# Mutating a nanobody against an FCP1 homology domain protein

The target is an FCP1 homology domain-containing protein from a marine sediment metagenome.

Target sequence: MKPWIGVDLDGTLAEFHPVDDLNSLSFNPTGIGEPIQLMVDKVKCLLDRGDEVKIFTARVSEEWPERCGASKQDIREAIDNWLLKTFGRLLPVTCTKDSYCIELWDDIARSVVRNTGRIRG

Starting nanobody, numbered sequentially rather than by an antibody scheme: QVQLQESGGGLVQAGGSLRLSCTASGRTSGILTMGWFRQAPGKEREFVATVFWSDGSTDYADSVKGRFTISRDNAKNTVYLQMNSLKPEDTAVYYCAALVRSPSNPFRSDVYWGQGTQVTVSS

Backbone model:
Amino acid sequence: MKPWIGVDLDGTLAEFHPVDDLNSLSFNPTGIGEPIQLMVDKVKCLLDRGDEVKIFTARVSEEWPERCGASKQDIREAIDNWLLKTFGRLLPVTCTKDSYCIELWDDIARSVVRNTGRIRG
Amino acid sequence: QVQLQESGGGLVQAGGSLRLSCTASGRTSGILTMGWFRQAPGKEREFVATVFWSDGSTDYADSVKGRFTISRDNAKNTVYLQMNSLKPEDTAVYYCAALVRSPSNPFRSDVYWGQGTQVTVSS
Repeated sequence: MKPWIGVDLDGTLAEFHPVDDLNSLSFNPTGIGEPIQLMVDKVKCLLDRGDEVKIFTARVSEEWPERCGASKQDIREAIDNWLLKTFGRLLPVTCTKDSYCIELWDDIARSVVRNTGRIRG
Repeated sequence: QVQLQESGGGLVQAGGSLRLSCTASGRTSGILTMGWFRQAPGKEREFVATVFWSDGSTDYADSVKGRFTISRDNAKNTVYLQMNSLKPEDTAVYYCAALVRSPSNPFRSDVYWGQGTQVTVSS
């Protein structure tokens, strides 16, 4: 196993705009927003220097078949197609952190200072 | 294994048209999407157009919308790219791509690429 960097999809690599006047419970698990090119370019730089990058996304969690009727296969196909269009290649996809995850890129994350109890910045 | 064979490239004057074809052979039962990418000298390979195999829905790069049309023939495992109103900036090697469900793991996909076909648009 190689150390890997996890990069979130919605809100980090892809635009994510819940519309205020729409029912938020109508989230489309196969609809992925337009690429955020600045973040896409940063991830391409990681790939170019040989880093292992995984898409770290709740979209592949087990909750979606029960919540919305879209199959796990349909959701994975949508992600793979988006990656192929955006990056010209597939990347590994997971919703599970393991001991080889060394870094996370995520719009909802809070950074902490190791062993201190402090929240960074 | 899936093999992709492109054809239809060539030299054309600006404002002209070309039609590219790409036929998939081998293990084709799991095709999910087929599409086209292109790479101009000194540039990264970029998305051009794709078609979903199940329902025929399509997507296009902004730079080709209204000029290029992707279509499919599921019976022949073939995708077509009709390129109209060609410009010198469309000059590139055009690559066919197929996204195919893995036969050993239905939650994984594989990507297959053709060898590429040159399109040159002269002024």

All structures and binding outcomes here are computer predictions, not laboratory measurements.

## Design 1: T50Y+L99K+S109K

Problem: Should T50Y+L99K+S109K be considered a predicted gain-of-binding variant?

Solution: No, it is predicted to lose binding heavily, and the starting nanobody remains the current lead. There, CDR3's L99 rests against target D80, N81 and L90, S109 hydrogen-bonds to target D80, and CDR2's T50 grazes target N81 and K85. The variant cannot be placed reliably. Longer side chains may crowd these sites, even with acidic D80 near the lysines.

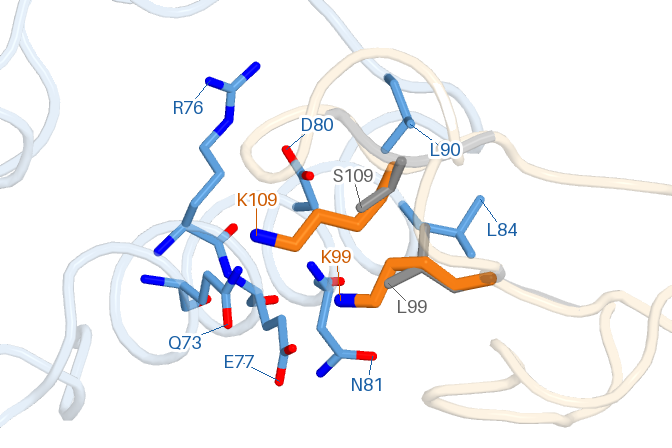
L99K+S109K overlaid on the earlier pose near target D80, N81 and L90, with old side chains gray, new ones orange and target residues blue. Dashes in these pictures mark polar contacts in a single prediction; the text goes by what most predictions agree on, which may be fewer bonds.

## Design 2: D59W

Problem: Is the modelled interaction likely to be reinforced by D59W?

Solution: No, it is likely to be severely undermined. D59 in CDR2 forms a salt bridge with target K85. Tryptophan removes the charge and adds bulk, either of which could explain why no dependable pose emerges.

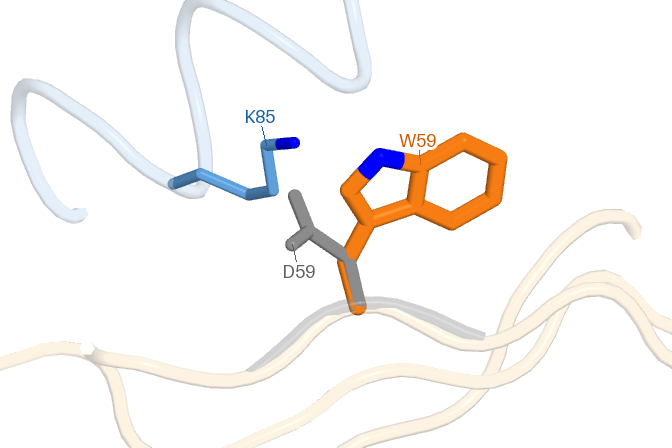
D59W overlaid on the earlier pose beside target K85.

## Design 3: D110G

Problem: Hypothetically, would D110G make predicted binding worse or better?

Solution: Worse. Aspartate and glycine at this CDR3 position both just brush target L90, so the contacts do not explain the loss. Glycine may leave the loop too flexible.

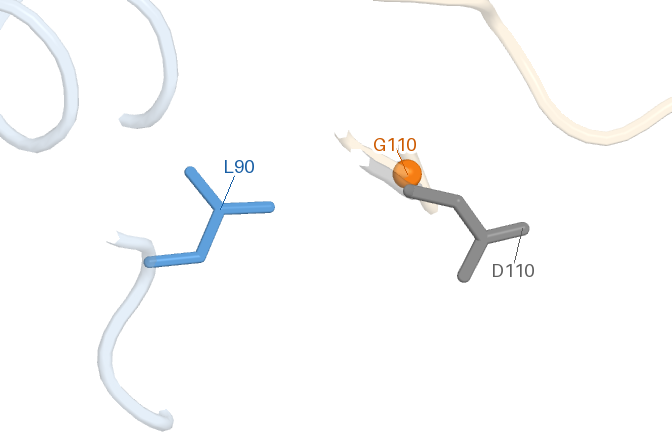
D110G beside target L90.

## Design 4: D59Y

Problem: Were the binder to carry D59Y, how would it be expected to fare against the current lead?

Solution: Likely far worse. Tyrosine can hydrogen-bond but cannot replace this CDR2 residue's salt bridge to target K85, and the pose becomes uncertain. Both aromatic replacements suggest that the site prefers a small acid.

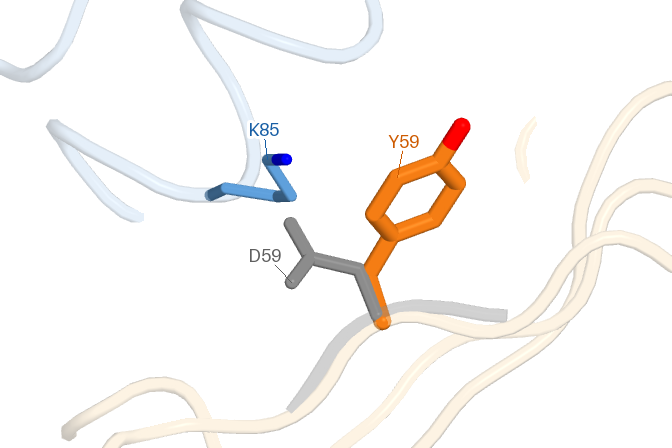
D59Y overlaid on the earlier pose beside target K85.

## Design 5: F52L

Problem: Should we expect F52L to boost binding?

Solution: Yes, a boost is predicted, and this becomes the current lead. F52 in CDR2 lies against target N81, whereas leucine only skims E77 and N81. Lighter contact does not itself explain the gain, but a smaller side chain may fit this polar stretch of helix more easily.

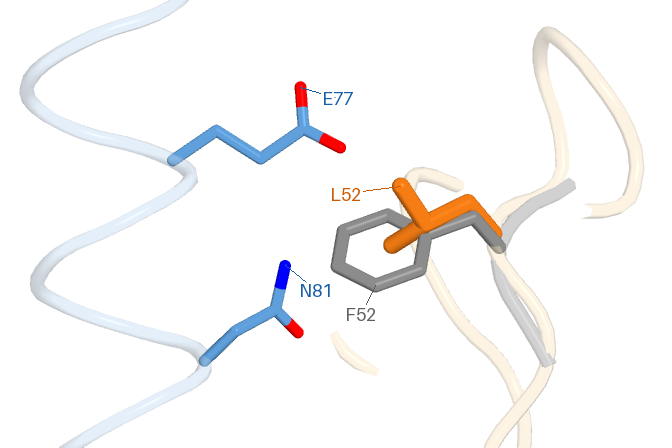
F52L near target E77 and N81.

## Design 6: L32R+R101T+S109K

Problem: Judge L32R+R101T+S109K: does predicted binding drop?

Solution: Yes, it drops steeply. In the current lead, CDR1's L32 leans on target E77, while in CDR3, R101 grazes target Q73 and S109 hydrogen-bonds to target D80. The variant has no reliable placement. S109K again replaces a compact hydrogen-bonding group, making it a suspect, though it is never tested alone.

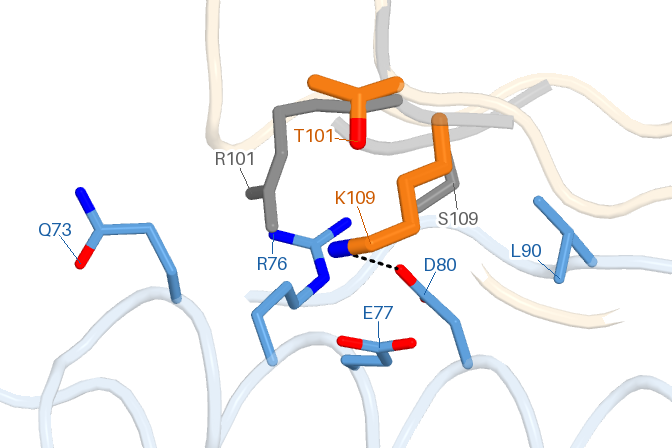
R101T+S109K near target Q73, E77 and D80.

## Design 7: T33I+F107Y+D110N

Problem: Should T33I+F107Y+D110N be considered a predicted gain-of-binding variant?

Solution: No, a large loss is predicted. CDR1's T33 lightly touches target E77 and N81. In CDR3, F107 meets target K72 and Q73, with a backbone hydrogen bond to R76, and D110 brushes target L90. The variant's pose is unresolved. Losing threonine's hydroxyl or aspartate's charge could matter, but the effects cannot be separated.

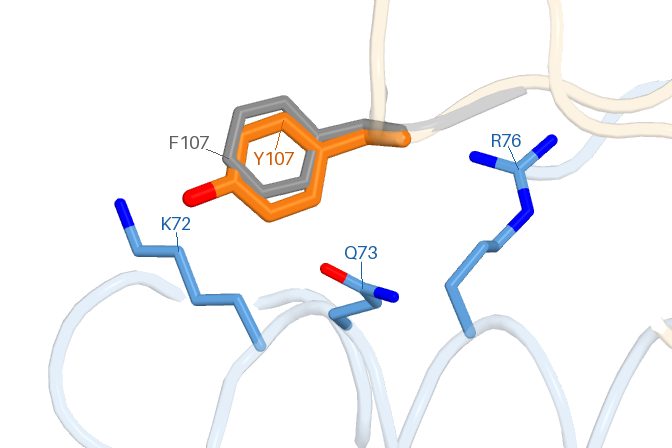
F107Y near target K72, Q73 and R76.

## Design 8: L32I+S104T+R108G

Problem: Is the modelled interaction likely to be reinforced by L32I+S104T+R108G?

Solution: Yes, likely reinforced, and all three mutations pass into the current lead. I32 in CDR1 keeps leucine's contact with target E77. In CDR3, position 104 has no lasting target contact before or after, while G108 skims target R76 and D80, where arginine made no steady contact.

Elsewhere, binder R101 regains the salt bridge to target E77 that it had at the start, and S109 adds a backbone hydrogen bond to target D80. Glycine may let the loop settle closer, but the credit belongs to the combination.

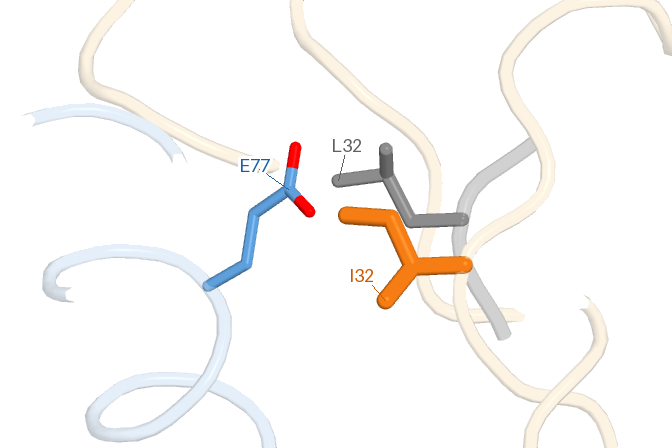
L32I beside target E77.

## Design 9: L99N+S109R+D110Y

Problem: Hypothetically, would L99N+S109R+D110Y make predicted binding worse or better?

Solution: Far worse, with no trustworthy pose. In CDR3, asparagine replaces the hydrophobic side chain lying against target D80, N81 and L90, arginine removes the hydroxyl bonded to D80, and tyrosine adds bulk near L90. Any of these could disturb the fit.

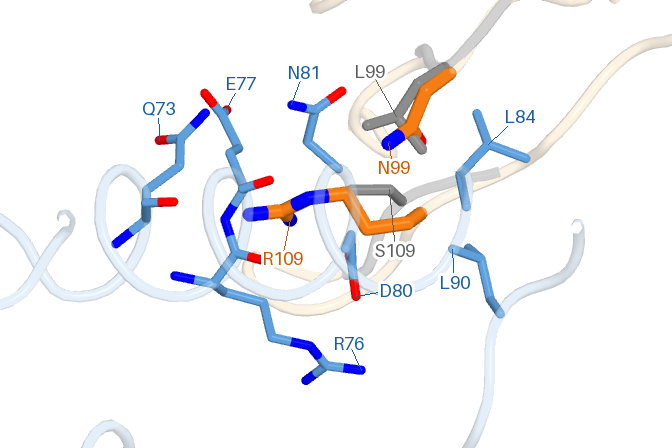
L99N+S109R overlaid on the earlier pose near target D80, N81 and L90.

## Design 10: D59S+R101I+D110S

Problem: Were the binder to carry D59S+R101I+D110S, how would it be expected to fare against the current lead?

Solution: Likely far worse. The mutations remove the charges that pair CDR2's D59 with target K85 and CDR3's R101 with target E77, and also alter the light contact near target L90. The lost salt bridges plausibly explain why the variant cannot be positioned with confidence.

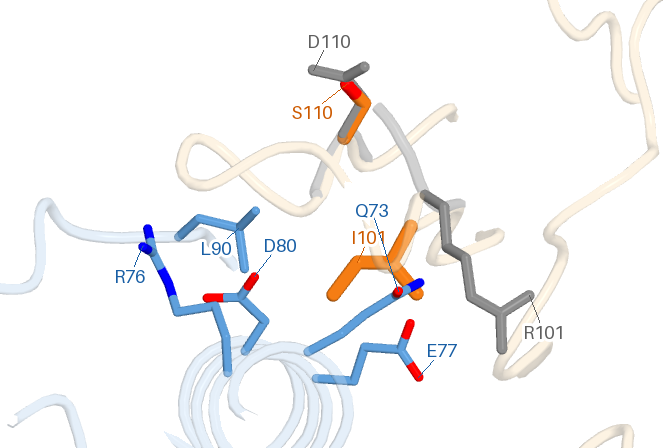
R101I+D110S overlaid on the earlier pose near target E77 and L90.

## Design 11: R101L

Problem: Should we expect R101L to boost binding?

Solution: No, expect a sharp decline. Leucine in this CDR3 position still sits against target E77 and also reaches Q73, but the salt bridge is gone. Because the mutation comes alone, it is good evidence that nonpolar contact cannot substitute for the charge pair.

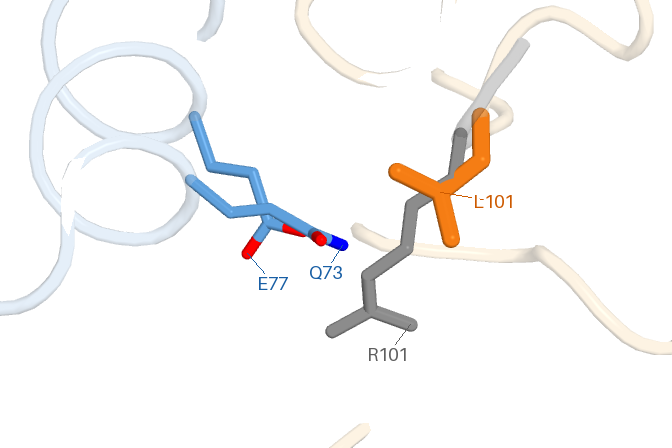
R101L beside target Q73 and E77.

## Design 12: L99I+R101G+G108T

Problem: Judge L99I+R101G+G108T: does predicted binding drop?

Solution: Yes, it plunges, and the pose is uncertain. Within CDR3, isoleucine reshapes the side chain facing target D80, N81 and L90, threonine adds bulk near R76 and D80, and glycine removes the bridge to E77. Given R101L, that last change may be enough.

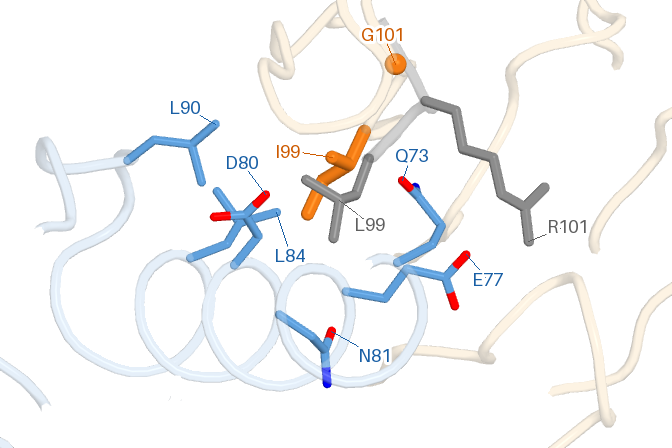
L99I+R101G near target E77, D80, N81 and L90.

## Design 13: I32V+F107R+D110E

Problem: Should I32V+F107R+D110E be considered a predicted gain-of-binding variant?

Solution: No, it is predicted to lose binding. V32 in CDR1 still meets target E77, and E110 in CDR3 still brushes target L90. Binder R107 keeps the backbone hydrogen bond to target R76 but loses phenylalanine's contact with K72. A positive charge may be unwelcome beside these basic residues.

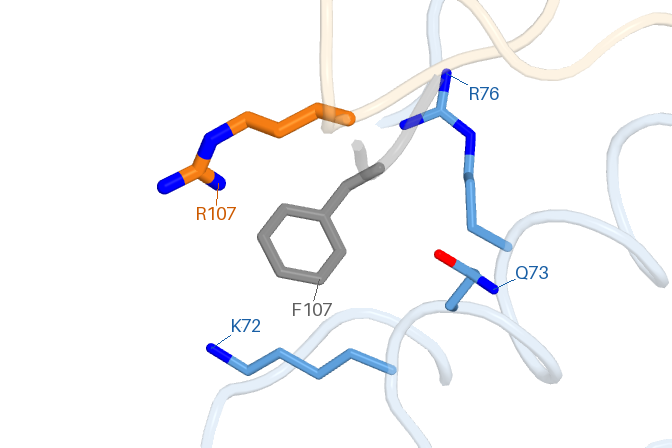
F107R near target K72, Q73 and R76.

## Design 14: L99R+S109N+D110V

Problem: Is the modelled interaction likely to be reinforced by L99R+S109N+D110V?

Solution: No, it is likely to be badly undermined, with no dependable pose. In CDR3, L99 and S109 both contact target D80, and D110 grazes L90. Arginine and asparagine could in principle bond to D80, but may be too large for the space, while valine removes the acid at 110.

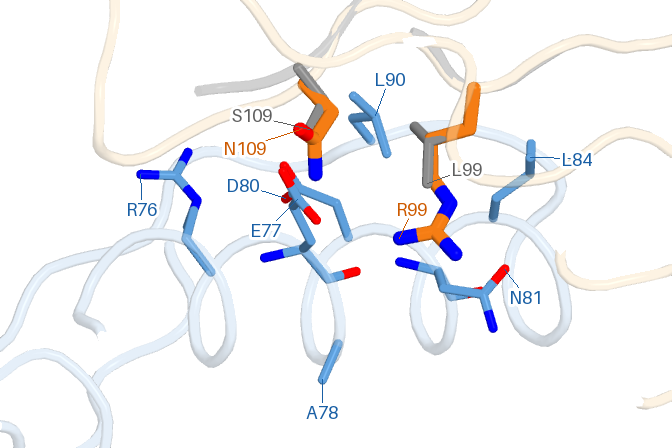
L99R+S109N overlaid on the earlier pose near target D80, N81 and L90.

## Design 15: T33K+R101M+G108N

Problem: Hypothetically, would T33K+R101M+G108N make predicted binding worse or better?

Solution: Far worse, and its placement is unreliable. In the current lead, CDR1's T33 hydrogen-bonds to target N81, which a long lysine may not reproduce. In CDR3, methionine cannot form a salt bridge with target E77, and asparagine may crowd R76 and D80.

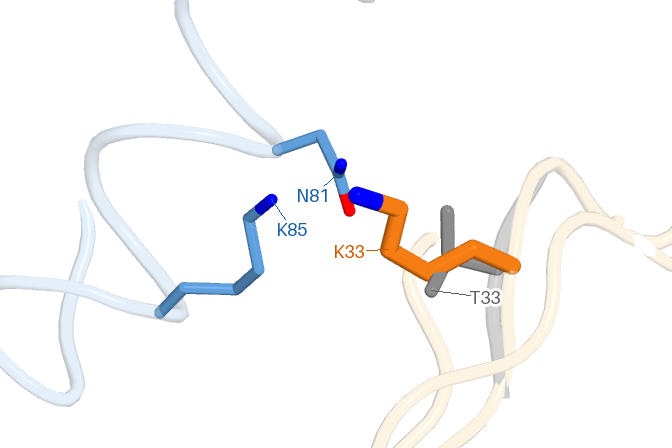
T33K overlaid on the earlier pose near target N81 and K85.

## Design 16: S57I+P106L+F107Y

Problem: Were the binder to carry S57I+P106L+F107Y, how would it be expected to fare against the current lead?

Solution: Likely better, and it becomes the current lead. Position 57 in CDR2 makes no steady target contact either way, and CDR3's position 106 loses its light touch on target Q73. Binder F107 contacts target K72 and bonds to R76 through the backbone; Y107 instead lies across K72, Q73 and R76.

A ring with a hydroxyl plausibly suits these long polar side chains. However, F107Y also appears in the unfavorable Design 7, so its contribution is not isolated.

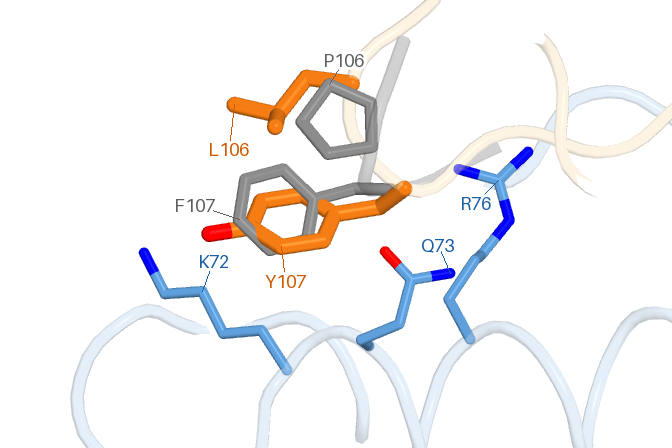
P106L+F107Y near target K72, Q73 and R76.

## Design 17: L52R+L99I+Y107F

Problem: Should we expect L52R+L99I+Y107F to boost binding?

Solution: No, expect a large decline, with the pose unresolved. Arginine brings length and charge to CDR2, where L52 skims target N81. In CDR3, isoleucine alters the shape facing target D80, N81 and L90, and phenylalanine drops the hydroxyl from the ring against K72, Q73 and R76. No single cause can be assigned.

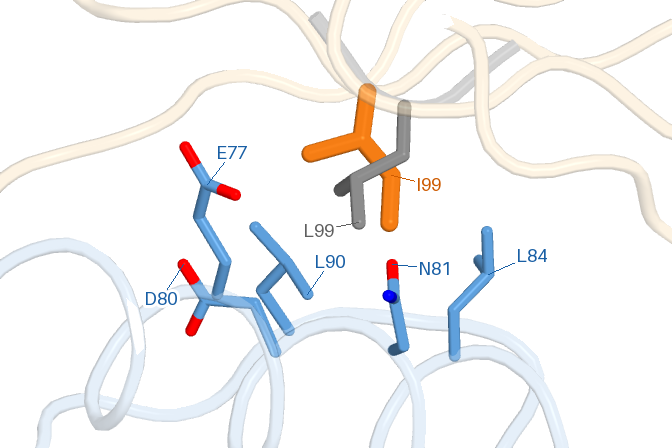
L99I near target D80, N81 and L90.

## What this target wants from a binder

Design 16 is the best overall, with a confidently modelled interface and far better predicted binding than the start. It carries L32I+F52L+S57I+S104T+P106L+F107Y+R108G.

Final sequence: QVQLQESGGGLVQAGGSLRLSCTASGRTSGIITMGWFRQAPGKEREFVATVLWSDGITDYADSVKGRFTISRDNAKNTVYLQMNSLKPEDTAVYYCAALVRSPTNLYGSDVYWGQGTQVTVSS

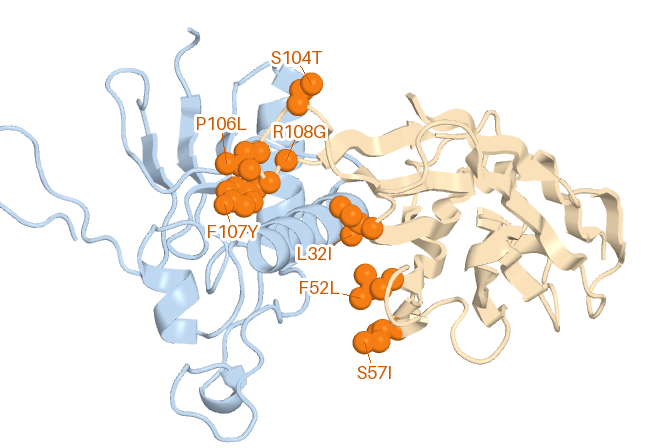
The final complex, with the target pale blue, the binder pale orange and side chains that differ from the start as orange spheres.

The predictions favor complementary charges along a largely helical target surface: binder D59 against target K85 and binder R101 against target E77. Single mutations support both. They also favor the small hydroxyl residues T33 and S109, bonded to target N81 and D80 respectively, and leucine at 99 against target D80, N81 and L90, though these positions change only in combinations.

Leucine is preferred to phenylalanine at binder position 52. The best combination also has isoleucine at 32, tyrosine at 107 and glycine at 108. Binder F37, F47, V111 and W113 supply hydrophobic contact around target L84, K85 and L90, and binder E44 pairs with target K44; none of these is tested by mutation.

The predictions argue against removing the charge at 59 or 101, enlarging 109, or replacing L99. D110 is also best kept despite its slight contact, since every design that changes it is predicted to bind worse.